# Substitutions in a minibinder against an HxlR-type helix-turn-helix protein

The target was an HTH hxlR-type domain-containing protein from Candidatus Marsarchaeota group 2.

Target sequence, possibly one domain of the protein: MVGVTMDSSSNGELCLCALDGVMEVLSRKWVLFTINSIGRRGVARFKDLYRELKGISPSTLTAVLRGLEAQGLVSRQQYAEIPPRVEYSLTKDGEALRRAILPLLIWASERDTRQNSRPRCEPGQYVRVV

Starting minibinder, 75 residues: SSDEKMIRLIIETPEEHAGDASDPAEEFVKSMDEADALEAAVLAQVKDPAMRAQKERFFRIFKRRLRRKLAREQQ

Co-folded model of the target and the binder:
Amino acid sequence: MVGVTMDSSSNGELCLCALDGVMEVLSRKWVLFTINSIGRRGVARFKDLYRELKGISPSTLTAVLRGLEAQGLVSRQQYAEIPPRVEYSLTKDGEALRRAILPLLIWASERDTRQNSRPRCEPGQYVRVV
Amino acid sequence: SSDEKMIRLIIETPEEHAGDASDPAEEFVKSMDEADALEAAVLAQVKDPAMRAQKERFFRIFKRRLRRKLAREQQ
């Protein structure tokens, strides 16, 4: 599967010149972990993500979620309650993204373990891949 | 302590997610006096005027909900 819909005009080449779209968002700290956390839960609330992503500030998490929503990777559902209840889930594109980053997460985890560059994760920090 | 954890939760929860703090807070306080004490403790730690206004709005809504909950429990 080529990554462009008009690959005949580019002779099968991919455009690598733009890193200011979704790749810019994905390069920010916490973004990949947030995608994984939402996908693993199915439906997540702000407090769930805040608790799981140890060390993130509330303002950073808010910015991450807004960026992911703006890119169409996360769906935000607000319910008519007082105060409002807000839930986050992955869109179809977000689910595809989560599947695409799995090899990266595995590679990075194995690399860090082999180099002994990080402490072992606490029990609540393990990543589920299913 | 549990008081400190609840205060931190309220301070750190953005206004757009106020339900994430309001629901646990309703289980945490059992009277309007306790709600007033919690409000005072939270506001004592908030220096930024915009943040203070957000938490004042939070408690206005929270106390209205709590008052209705307590009234139902007295029926």

The site on the target combined a helical surface bearing Phe46, Tyr50 and Pro58 with neighbouring strands and a loop around Pro83. Basic side chains, including Arg45 and Lys47, lay beside these nonpolar groups. All structures and outcomes described here were computed, and none was measured. Each round made one substitution in the parent sequence, the best design up to that point.

## Round 1: serine 22 to methionine

Ser22, in the binder's second helix, rested against target Pro83. With methionine there, predicted affinity increased, and the variant became the parent sequence. Met22 kept the contact, and its longer nonpolar side chain probably covered the proline ring better. The interface also shifted: binder Leu9 met target Tyr50, binder Pro14 moved from target Phe46 to Thr62, and binder Glu12 lost its hydrogen bond to Tyr50.

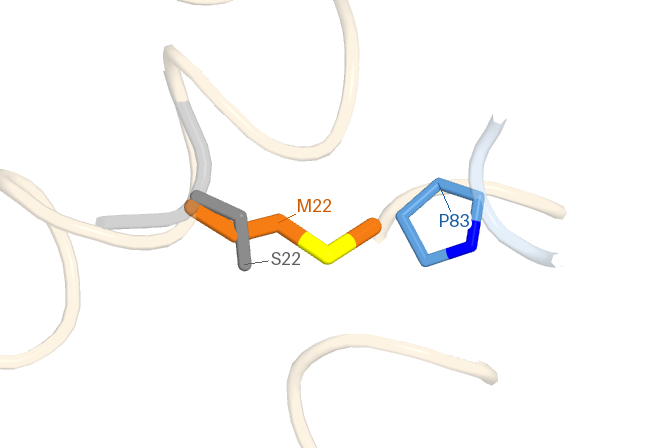
Serine 22 (gray) to methionine (orange) beside target Pro83 (blue), with the old binder laid onto the new pose. Throughout, dashed lines are the polar contacts of just the one model drawn; the text goes by what most predictions agree on, which may be fewer bonds.

## Round 2: glutamate 12 to proline

In the first helix, Glu12 lay against target Pro58 and hydrogen-bonded to the side chain and backbone of Ser59. Proline came out far behind in the prediction. The variant could not be placed reliably, plausibly because proline both removed those bonds and strained the helix.

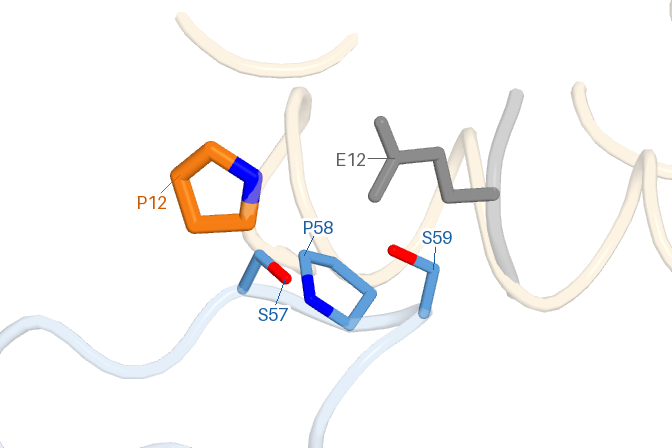
Glutamate 12 to proline, overlaid on the earlier pose, with target Ser57, Pro58 and Ser59.

## Round 3: leucine 9 to serine

Leu9, also in the first helix, contacted target Tyr50 and Pro58. The predicted effect of serine was strongly negative, and no dependable binding mode emerged. A small polar side chain presumably left both rings poorly covered.

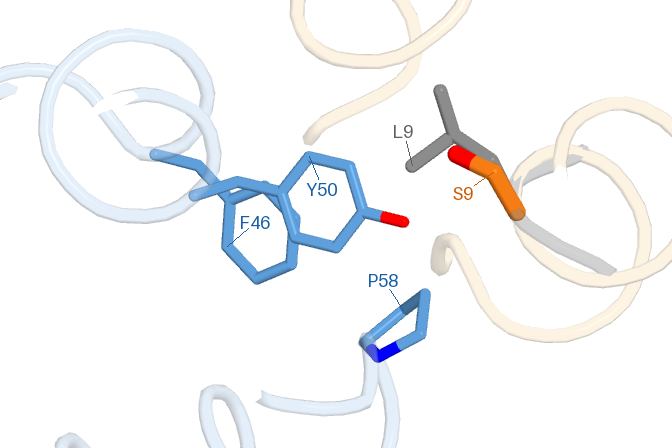
Leucine 9 to serine, overlaid on the earlier pose, with target Phe46, Tyr50 and Pro58.

## Round 4: arginine 8 to tyrosine

The binder's Arg8 only grazed target Ser57 and Pro58. Tyrosine was inferior by the score. Its ring did settle against Pro58, so closer contact alone was evidently insufficient, and the contacts left the loss unexplained.

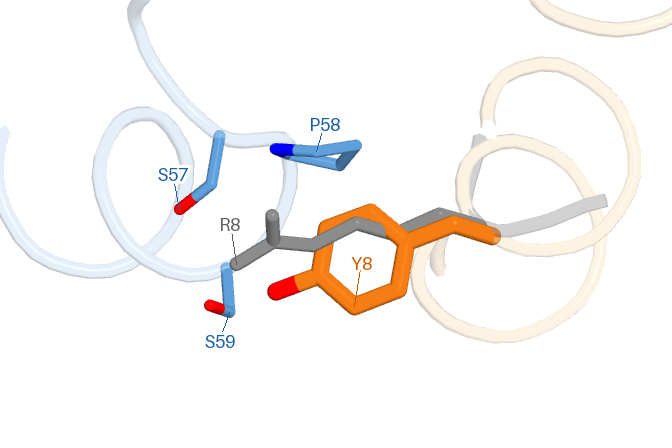
Arginine 8 to tyrosine, with target Ser57, Pro58 and Ser59.

## Round 5: leucine 9 to asparagine

Asparagine replaced the leucine lying against target Tyr50 and Pro58. Predicted affinity decreased sharply, and the binder's placement became uncertain. Since asparagine is nearer to leucine in size than serine is, this suggested that nonpolar character mattered here.

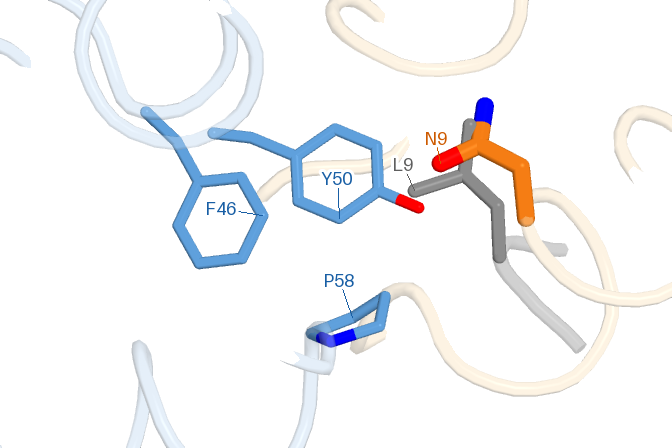
Leucine 9 to asparagine, with target Phe46, Tyr50 and Pro58.

## Round 6: leucine 9 to arginine

The same leucine, the partner of target Tyr50 and Pro58, was changed to arginine. This variant fell far behind in the prediction and had no convincing pose. Despite its aliphatic stem, arginine probably brought charge into a patch better served by hydrocarbon.

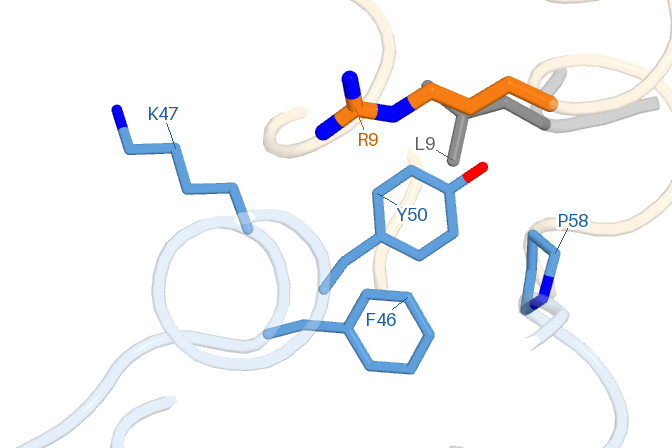
Leucine 9 to arginine, with target Phe46, Lys47, Tyr50 and Pro58.

## Round 7: arginine 8 to lysine

Arg8, at the fringe of target Ser57 and Pro58, became lysine. The prediction was essentially unchanged, and the parent sequence was retained. Lysine kept both the positive charge and the glancing contacts, which likely made the two interchangeable.

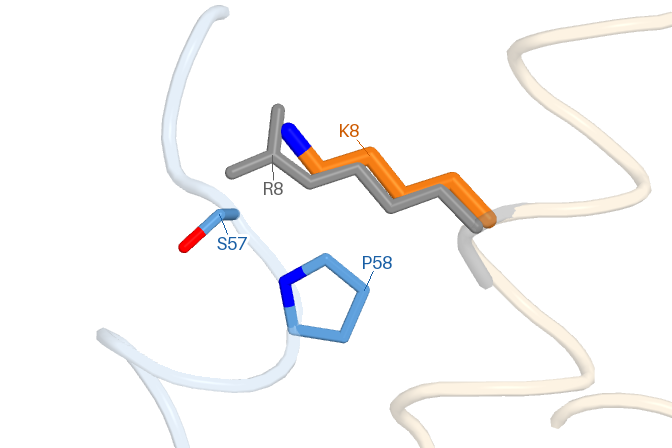
Arginine 8 to lysine, with target Ser57 and Pro58.

## Round 8: aspartate 23 to tyrosine

Asp23, in the second helix, sat against target Lys47 and formed a salt bridge with it. Tyrosine had a negative predicted effect. It merely brushed target Arg45 and Lys47, and losing the charge pair was the likely cost. Elsewhere, binder Pro14 left target Thr62, while binder Arg65 regained its packing with target Pro83.

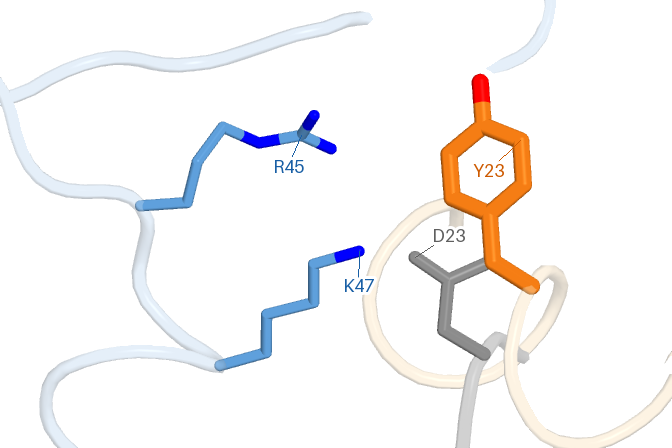
Aspartate 23 to tyrosine, with target Arg45 and Lys47.

## Round 9: arginine 65 to tyrosine

In the parent sequence, Arg65 of the fourth helix made only marginal contact with target Pro83. Tyrosine was far inferior by the score, with no trustworthy model of the complex. So light a contact did not explain so large a loss.

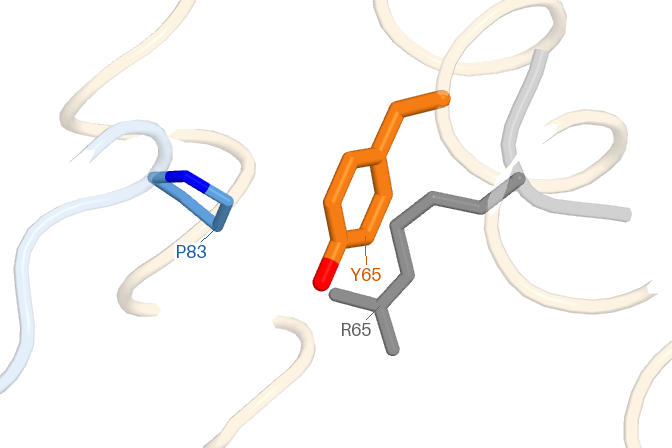
Arginine 65 to tyrosine, overlaid on the earlier pose, with target Pro83.

## Round 10: lysine 5 to isoleucine

Lys5, in the first helix, leaned on target Tyr50. With isoleucine, predicted affinity decreased steeply, and the binding mode was unresolved. The shorter, branched side chain may have been unable to lie along the ring as flexible lysine could.

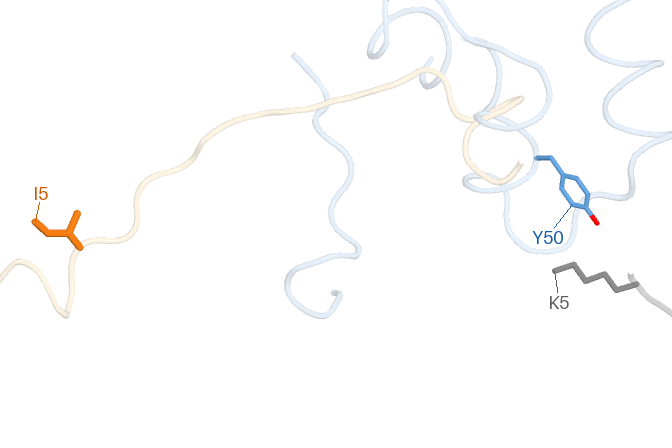
Lysine 5 to isoleucine, overlaid on the earlier pose, with target Tyr50.

## Round 11: aspartate 23 to asparagine

Asp23, the salt-bridge partner of target Lys47, was exchanged for its neutral amide. The variant came out behind in the prediction and could not be positioned with confidence. Asparagine preserves the approximate shape, so this result, together with that for tyrosine, pointed to a need for negative charge.

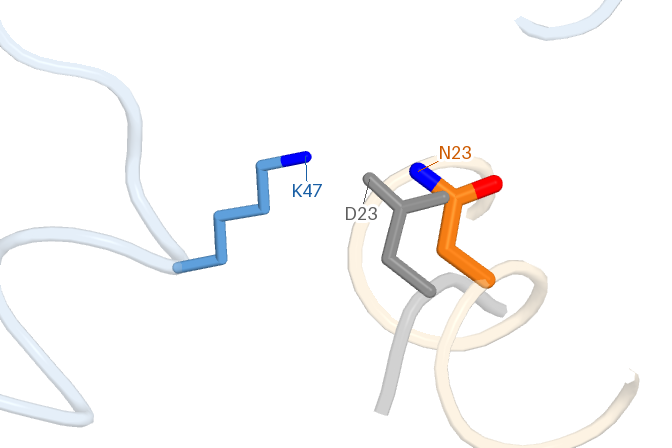
Aspartate 23 to asparagine, with target Lys47.

## Round 12: arginine 64 to lysine

Arg64, in the fourth helix, had no persistent contact with the target. Lysine was about level by the score and was not carried forward. It made no lasting contact either, consistent with a conservative change outside the interface.

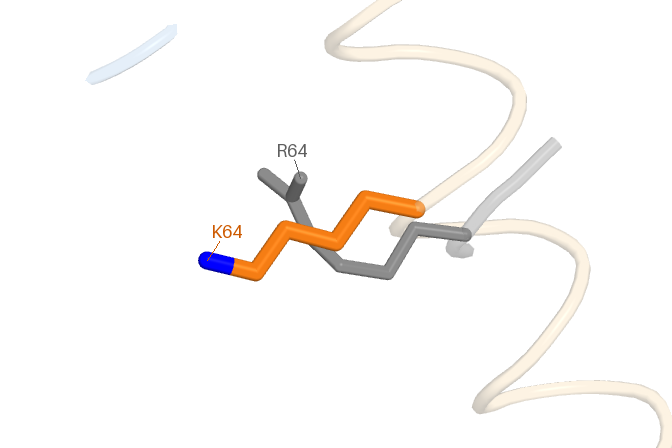
Arginine 64 to lysine, with no target residue near enough to draw.

## Round 13: glutamate 15 to arginine

Glu15, in the loop after the binder's first helix, skimmed target Pro84. The predicted effect of arginine was neutral, leaving the parent sequence in place. Arg15 touched Pro84 just as lightly, suggesting that charge mattered little at this peripheral position.

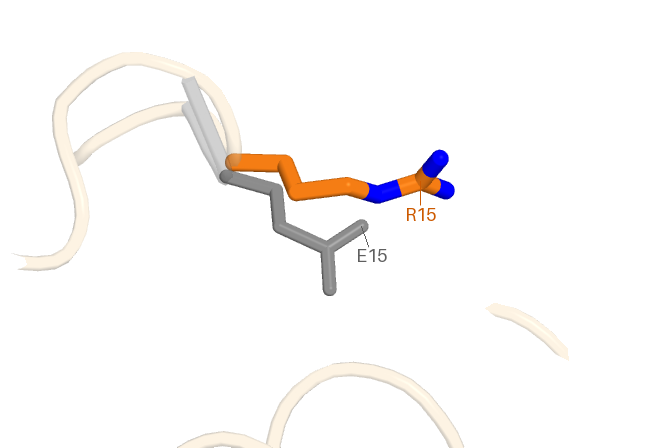
Glutamate 15 to arginine, with no target residue within drawing range.

## Round 14: alanine 18 to valine

Ala18, in the second helix, just reached target Pro83. Valine came out far behind in the prediction, and no reliable pose was found. Its branched side chain may have crowded the target loop or destabilized the binder helix, although neither could be confirmed from contacts.

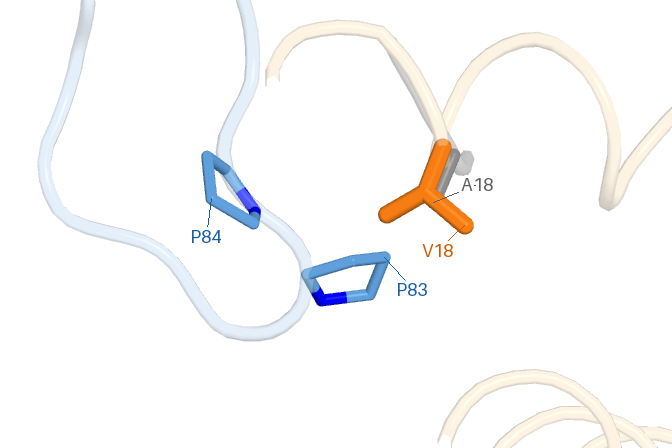
Alanine 18 to valine, with target Pro83 and Pro84.

## Round 15: arginine 8 to glutamate

This substitution reversed the charge of Arg8, still loosely touching target Ser57 and Pro58. Glutamate was superior by the score and joined Met22 in the parent sequence. Glu8 packed against Pro58, but tyrosine had done so too, without benefit. Given that lysine had changed little, the likeliest explanation was that an acid better suited this generally basic site, though Glu8 showed no salt bridge to the target.

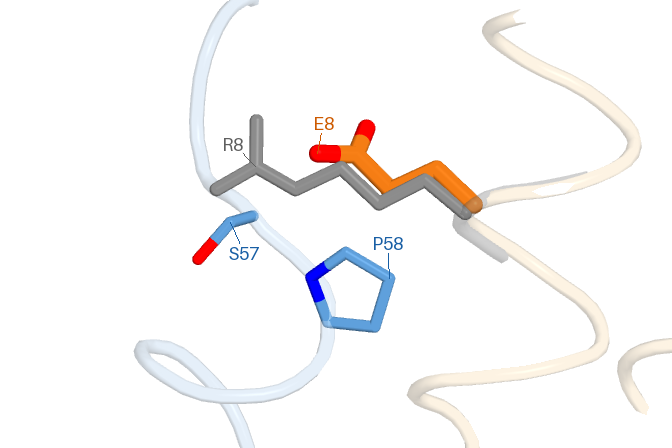
Arginine 8 to glutamate, with target Ser57 and Pro58.

## Round 16: proline 24 to isoleucine

Pro24, in the second helix, did not consistently touch the target. With isoleucine, predicted affinity increased greatly, and the substitution was kept. Ile24 nestled against target Lys47 and Tyr50. In addition, binder Asp20 gained a hydrogen bond to the Lys47 backbone, and binder Glu27 formed a salt bridge with target Arg51. The new hydrophobic contact probably helped directly, while removing proline may have regularized the helix and better positioned its acids.

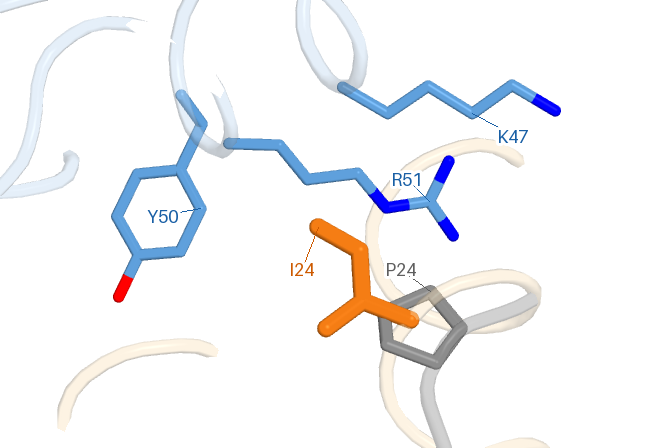
Proline 24 to isoleucine, with target Lys47, Tyr50 and Arg51.

## The final design: Glu8, Met22 and Ile24

The best design combined serine 22 to methionine, arginine 8 to glutamate and proline 24 to isoleucine. It came out far ahead of the starting design in the prediction, with a confidently modelled interface.

Final sequence: SSDEKMIELIIETPEEHAGDAMDIAEEFVKSMDEADALEAAVLAQVKDPAMRAQKERFFRIFKRRLRRKLAREQQ

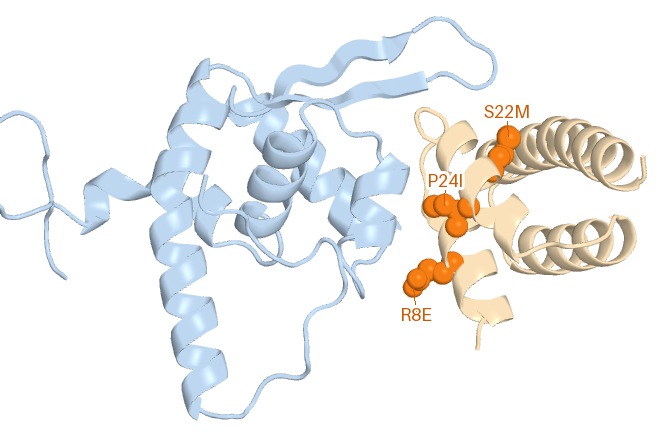
The final complex, with the target pale blue, the binder pale orange and the substituted side chains as orange spheres.

## What the predictions favored against this target

The predictions favored nonpolar side chains over the target's rings: binder Leu9 on Tyr50 and Pro58, Ile24 on Tyr50 and the adjacent Lys47, and Met22 on Pro83. Binder His17, never varied, contacted target Phe46, Val86 and Tyr88 and hydrogen-bonded to the last.

Around this core they favored acids, with glutamate at binder position 8 and aspartate at 23, opposite target Lys47. Binder Glu12 hydrogen-bonded to target Ser59. Binder Glu16, Asp20 and Glu27 paired with target Arg76, Arg45 and Arg51, respectively, although these pairs were not tested individually.

Binder positions 15 and 64 tolerated the changes tried. The substitutions to avoid, by these predictions, were polar or charged residues at 9, loss of the charge at 23, proline at 12 or 24, isoleucine at 5, valine at 18, and tyrosine at 8 or 65.